Side-chain swaps in a minibinder against a TIGR01440 family protein

The target is a TIGR01440 family protein from Winkia.

Target sequence: MSPQTDISAEQVRTQVADLVKELLEKAKLSDGDAIVVGCSSSEILGDRIGKASSPQIGEAVWQGVCAATDGTGVTPIAQCCEHLNRALVVPAELARKRGFERVNAVPQLHAGGSFSCAAYAHIQEPWLVEKVAVEGGLDIGDTFIGMHLKHVASPVRLAATEVGAAHVTAARTRPKYIGGERAHYDQNLK

Starting binder sequence: MRLRDLSEREKRYVRLLIEEELGLEPTGKGIDDFLLSKLTPEQRERVYSIYDVLDFSREDVDEYFR

The predicted pose of the binder on its target:
Amino acid sequence: MSPQTDISAEQVRTQVADLVKELLEKAKLSDGDAIVVGCSSSEILGDRIGKASSPQIGEAVWQGVCAATDGTGVTPIAQCCEHLNRALVVPAELARKRGFERVNAVPQLHAGGSFSCAAYAHIQEPWLVEKVAVEGGLDIGDTFIGMHLKHVASPVRLAATEVGAAHVTAARTRPKYIGGERAHYDQNLK
Amino acid sequence: MRLRDLSEREKRYVRLLIEEELGLEPTGKGIDDFLLSKLTPEQRERVYSIYDVLDFSREDVDEYFR
């Protein structure tokens, strides 16, 4: 327990659920889409990235993500910490459908982080994959989720910008513009 | 979902949460041999709070460890 942050697991779960619901709505994500979530539980508690993590906070974040995505057809995936090259915990079904290459690691509290441990425990058939290109993302604690977004990532402003002490950013993605001097573009894809 | 329905991977994860809550060293074990009867009343309540976070009622926990 870390009394220094004055934030409970229940508050984290609720705040994260609200953030993800807002992301899904604003980014217009729907069935078949995936989001990457990166989370540093130590940043939520006020620790720097790479310090000891809180398993209860990681669990609460994953619960909040799932509460928001359940029933929507949007698949959440969890980004590990830098000690596992920020690899992703992904349901095997998604990985097979999109052709992701499986890699061999099992997240640990100090090599993966508590959030990825929670995802690994709760996903029915979890795979680790090294890299993805997904439709949107939520970053809790400056974990650099951009390495896993499709081109082109575009920011989504959320009502809240923090969970505990952690800074929060969110992104959607849009198709690249293509062509030259004579190109015309679909306004609905911007 | 009931405790008895958890996979071994899930049970090891629950054990990890309990060990962190109580300041114990990680063992890699599941929950079956983690006896609530050997804990202080305060520690037991903290363990029940872990199960509660995971949406397992005290009744479910008590039934599992009968």
């Amino acid at each position: 327990m870390s009394p220094q942050t004055d934030i409970s697991a229940e508050q984290v779960r609720t705040q994260v659920a609200d953030l993800v619901k807002e992301l899904l709505e604003k980014a217009k994500l729907s069935d078949g889409d995936a989001i990457v979530v990166g989370c540093s539980s130590s940043e939520i508690l006020g620790d720097r990235i790479g310090k000891a993590s809180s398993p209860q906070i990681g669990e609460a974040v994953w619960q909040g993500v799932c509460a928001a995505t359940d029933g929507t057809g949007v698949t959440p995936i969890a980004q590990c910490c830098e000690h596992l090259n920020r690899a992703l915990v992904v349901p095997a079904e998604l990985a097979r459908k999109r052709g992701f290459e499986r890699v061999n690691a099992v997240p640990q509290l100090h090599a993966g982080g508590s959030f990825s441990c929670a995802a690994y425990a709760h996903i029915q058939e979890p795979w680790l994959v090294e890299k993805v290109a997904v439709e949107g993302g939520l970053d809790i604690g400056d974990t650099f989720i951009g390495m896993h977004l499709k081109h082109v990532a575009s920011p989504v402003r959320l009502a809240a910008t923090e969970v505990g002490a952690a800074h929060v950013t969110a992104a959607r993605t849009r198709p690249k513009y293509i062509g030259g001097e004579r190109a015309h573009y679909d306004q609905n894809l911007k | 979902m009931r405790l008895r329905d958890l996979s071994e991977r899930e049970k090891r994860y629950v054990r990890l949460l309990i060990e962190e809550e109580l300041g114990l060293e990680p063992t890699g074990k599941g929950i079956d041999d983690f006896l609530l009867s050997k804990l202080t009343p305060e520690q037991r309540e903290r363990v029940y709070s872990i199960y509660d976070v995971l949406d397992f009622s005290r009744e479910d926990v008590d039934e599992y460890f009968r």

Every structure and binding outcome here is predicted by computation, and none has been measured.

Problem: The starting binder is our first template, the design to beat. Its L17, in helix 1, rests on target P55. How does the L17E mutant bind by comparison?

Solution: Far more weakly, the prediction says, with no reliable placement on the target. A charged carboxylate probably suits the nonpolar proline ring poorly.

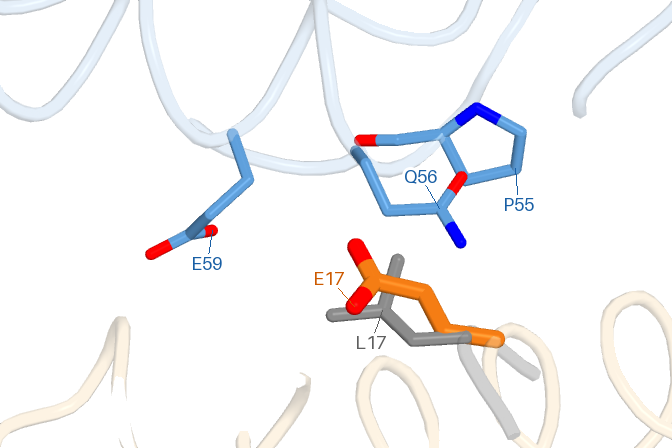
L17E overlaid on the template's pose near target P55, Q56 and E59, with the old side chain gray, the new one orange and target residues blue. Dashes in these pictures mark polar contacts in a single prediction; the description keeps to bonds found in a majority of the models.

Problem: Binder E21, in helix 1, hydrogen-bonds to target Q56. Would E21L make the binder better?

Solution: Probably not; it looks far worse, and no convincing complex forms. This position seems to need a polar side chain.

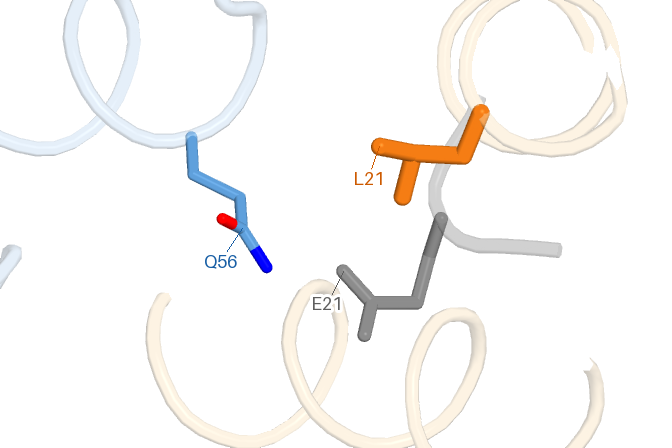
E21L beside target Q56.

Problem: Binder L16, in helix 1, leans against target L109. How does L16K affect the bound state?

Solution: The modelled bound state is greatly destabilised, and its geometry becomes uncertain. Lysine likely brings charge into a hydrophobic contact.

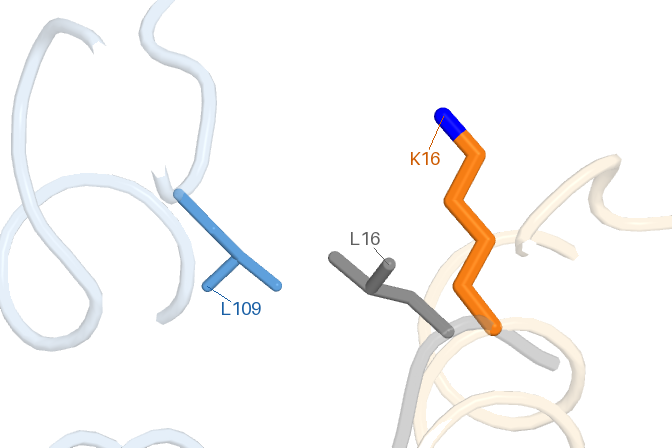
L16K beside target L109.

Problem: What consequence does L16M have, replacing the same leucine against target L109?

Solution: Predicted binding becomes stronger, and this mutant becomes the template. M16 keeps target L109 and also reaches C117, perhaps because methionine is longer and more flexible while still nonpolar.

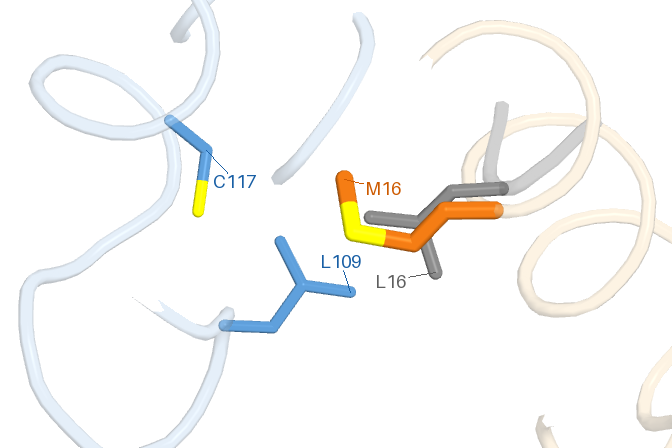
L16M with target L109 and C117.

Problem: Binder R9, in helix 1, hydrogen-bonds to the target backbone at Y120, I123 and Q124 and lies against Y120 and P126. If your budget covers only improvements, does R9A qualify?

Solution: It doesn't; predicted binding drops sharply. The alanine only grazes target A121. Binder E10 gains a hydrogen bond to target H122, but binder E20 and E21 lose their holds on target P55 and Q56. Arginine's backbone bonds appear to be an anchor.

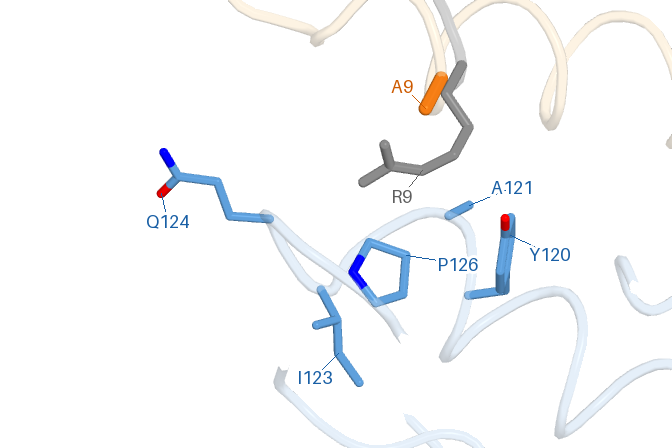
R9A with target Y120, A121, I123, Q124 and P126.

Problem: Binder M16 touches target L109 and C117. Binder V53, in helix 2, contacts target A9, Q56 and E59, and its backbone hydrogen-bonds to Q63. How does a mutant with M16F and V53S bind?

Solution: It is predicted to bind far more weakly than the template, without a settled position. The ring may be too bulky, or serine too small and polar; the pair leaves the cause open.

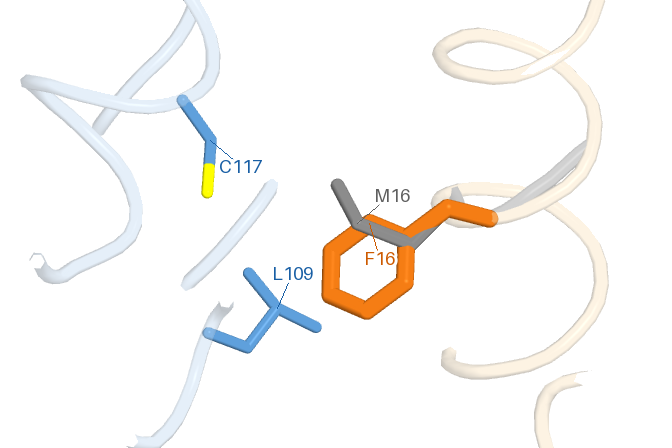
M16F overlaid on the template's pose, with target L109 and C117.

Problem: Binder L17 sits against target P55. Would L17M improve the binder?

Solution: Probably, yes; it looks far better and becomes the template. M17 covers target Q56 as well as P55, suggesting that an unbranched, nonpolar chain fits more closely. The gain comes although binder E21 loses its hydrogen bond to target Q56.

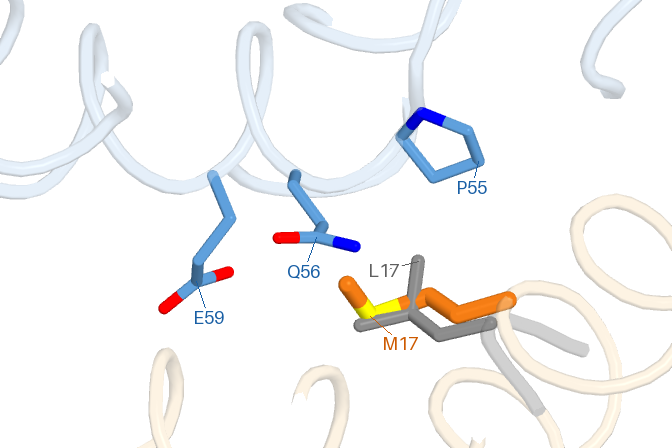
L17M with target P55, Q56 and E59.

Problem: Binder M17 contacts target P55 and Q56, while binder E20, a turn along helix 1, contacts target P55 and L109. What do M17Y and E20L together do to the bound state?

Solution: They strongly destabilise it in the prediction, leaving no trustworthy arrangement. Tyrosine may crowd the site, or the glutamate may be missed, but neither swap is tested alone.

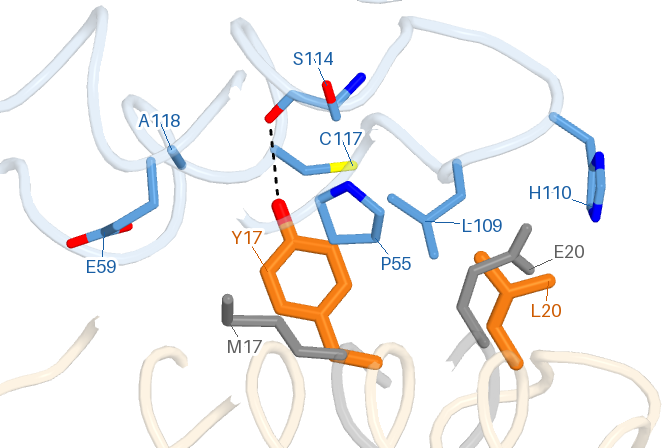
M17Y and E20L with target P55, E59, L109, H110, S114, C117 and A118.

Problem: Binder L54, in helix 2, rests against target E59. What consequence does L54T have?

Solution: Predicted binding becomes much weaker. T54 makes no lasting target contact, and binder V53 trades target Q56 for A9. Threonine is probably too short to reach.

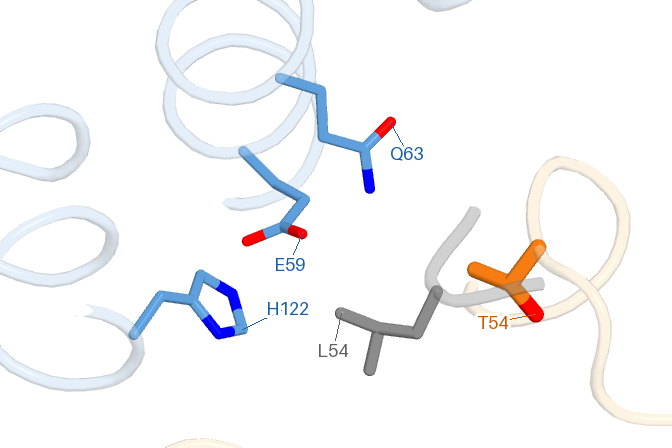
L54T with target E59, Q63 and H122.

Problem: Binder E10, in helix 1, brushes target A121 and H122, and binder M17 lies on target P55 and Q56. Does E10D with M17R qualify as an improvement?

Solution: It doesn't; predicted binding falls steeply, and the binder cannot be placed reliably. Charge at position 17 is a plausible cause, as with L17E, though E10D may contribute.

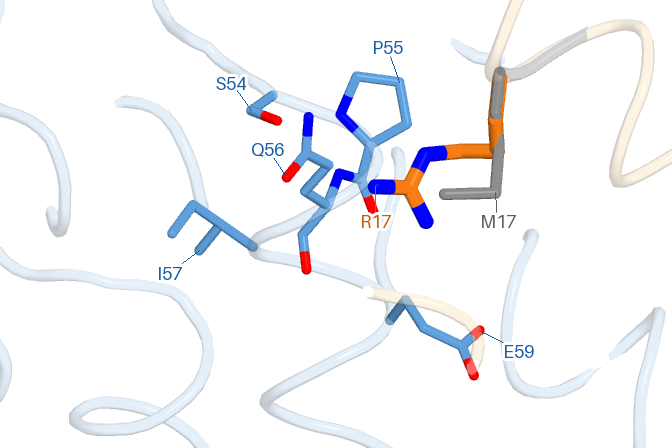
M17R overlaid on the template's pose, with target S54, P55, Q56, I57 and E59.

Problem: Binder E21 and S49, the latter in helix 2, both skim target Q56. How does a mutant with E21D and S49K bind?

Solution: It is expected to bind about as the template does, so neither swap is kept. Both residues still skim target Q56, binder D21 also brushes target S53, and binder V53 picks up target A9. These light contacts seem to tolerate polar replacements.

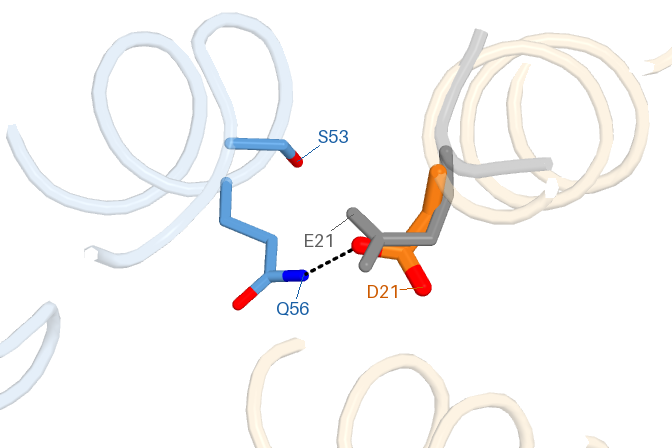
E21D with target S53 and Q56.

Problem: Binder R9 grips the target backbone at Y120, I123 and Q124. Would R9Q make the binder better?

Solution: Probably not; it looks worse. Q9 lies against target Y120 and A121 and hydrogen-bonds to their backbone, but misses I123, Q124 and P126. The shorter amide apparently does only part of arginine's job.

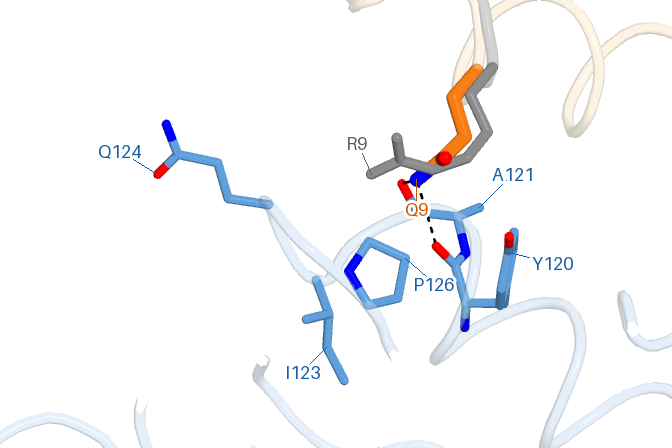
R9Q with target Y120, A121, I123, Q124 and P126.

Problem: Binder I50, in helix 2, presses on target Q56. What is the impact of I50Q on the bound state?

Solution: The modelled bound state is severely destabilised, with no clear docking position. Isoleucine may supply nonpolar packing that an amide cannot.

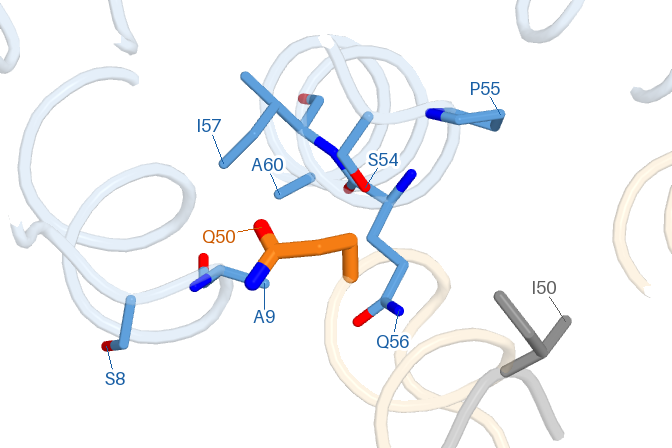
I50Q overlaid on the template's pose, with target S8, A9, S54, P55, Q56, I57 and A60.

Problem: Besides its backbone bonds, binder R9 lies along target Y120 and P126. What does R9V do to binding?

Solution: Binding is computed to become much weaker. V9 touches only target Y120, and binder Y13 loses target H122. Like alanine, valine offers no side-chain hydrogen bonds, which likely explains why both cost more than glutamine.

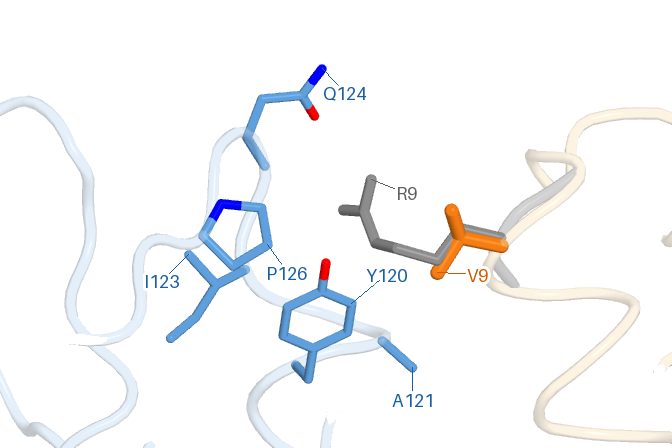
R9V with target Y120, A121, I123, Q124 and P126.

Problem: Binder Y13, in helix 1, hydrogen-bonds to target E59 and nestles among E59, C117, A118, A121 and H122, while binder R9 holds the nearby target backbone. Does R9F with Y13N earn a place in your budget?

Solution: It doesn't; predicted binding plunges, and no dependable complex emerges. Phenylalanine cannot make arginine's bonds and asparagine probably underfills tyrosine's space, but their separate effects are unknown.

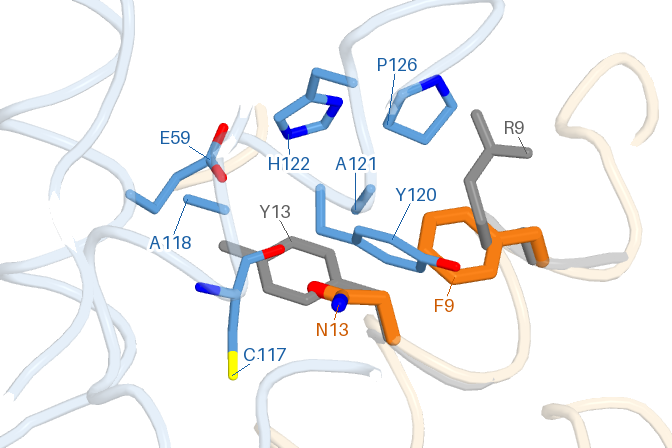
R9F and Y13N overlaid on the template's pose, with target E59, C117, A118, Y120, A121, H122 and P126.

Problem: Binder E10 lightly touches target A121 and H122, and binder Y51, in helix 2, has no consistent target contact. How does a mutant with E10Q and Y51F bind?

Solution: It is predicted to bind more tightly, and both swaps join the template. Q10 hydrogen-bonds to the backbone of target A121, while F51 still lacks a regular partner. Binder E21 and S49 gain hydrogen bonds to target Q56, and binder V53 meets target A9. Binder Y13 and M16 lose packing against target E59 and C117, respectively. The new backbone bond may help, but neither swap can claim the credit alone.

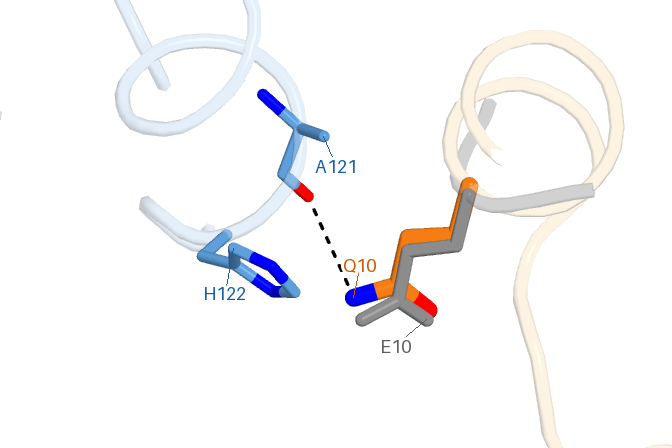
E10Q with target A121 and H122.

Problem: Binder L54 lies against target E59. Would L54Y be an improvement?

Solution: Probably not; it looks far worse. Y54 still touches target E59. Binder E20 gains a hydrogen bond to target H110, and target Q56 gains one from the backbone of binder S49 while losing that from E21. These contacts do not explain so large a drop.

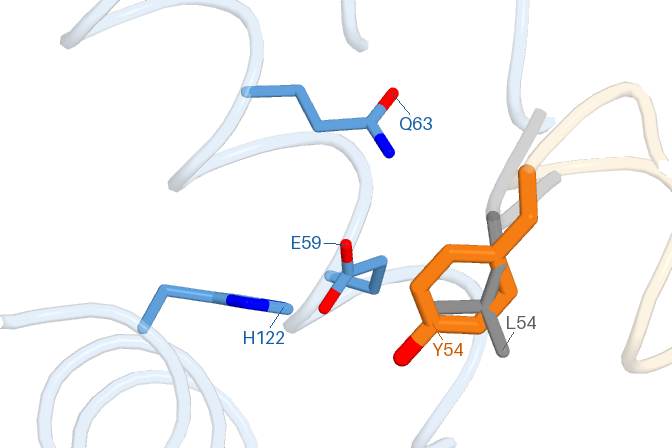
L54Y with target E59, Q63 and H122.

The best design overall carries E10Q, L16M, L17M and Y51F, and is predicted to bind far better than the start.

Final binder sequence: MRLRDLSERQKRYVRMMIEEELGLEPTGKGIDDFLLSKLTPEQRERVYSIFDVLDFSREDVDEYFR

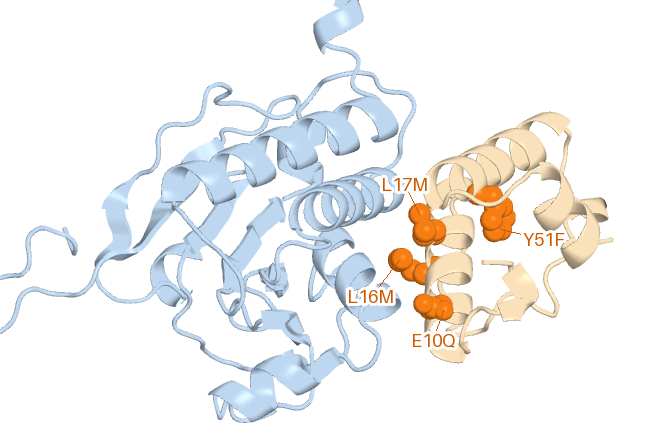
The final complex, with the target pale blue, the binder pale orange and side chains that differ from the start as orange spheres.

The predictions favor arginine at binder position 9, bonding to the target backbone at Y120, I123 and Q124, and flexible, nonpolar methionines at 16 and 17, against target L109, P55 and Q56. They favor keeping binder I50 and L54 against target Q56 and E59, an acidic residue at binder position 21, and Q10 with F51 as a pair. Binder Y13, E20 and V53 also carry contacts, though each is only changed alongside another swap. The predictions disfavor shorter side chains at binder position 9, charge at 16 or 17, leucine at 21, glutamine at 50, and threonine or tyrosine at 54.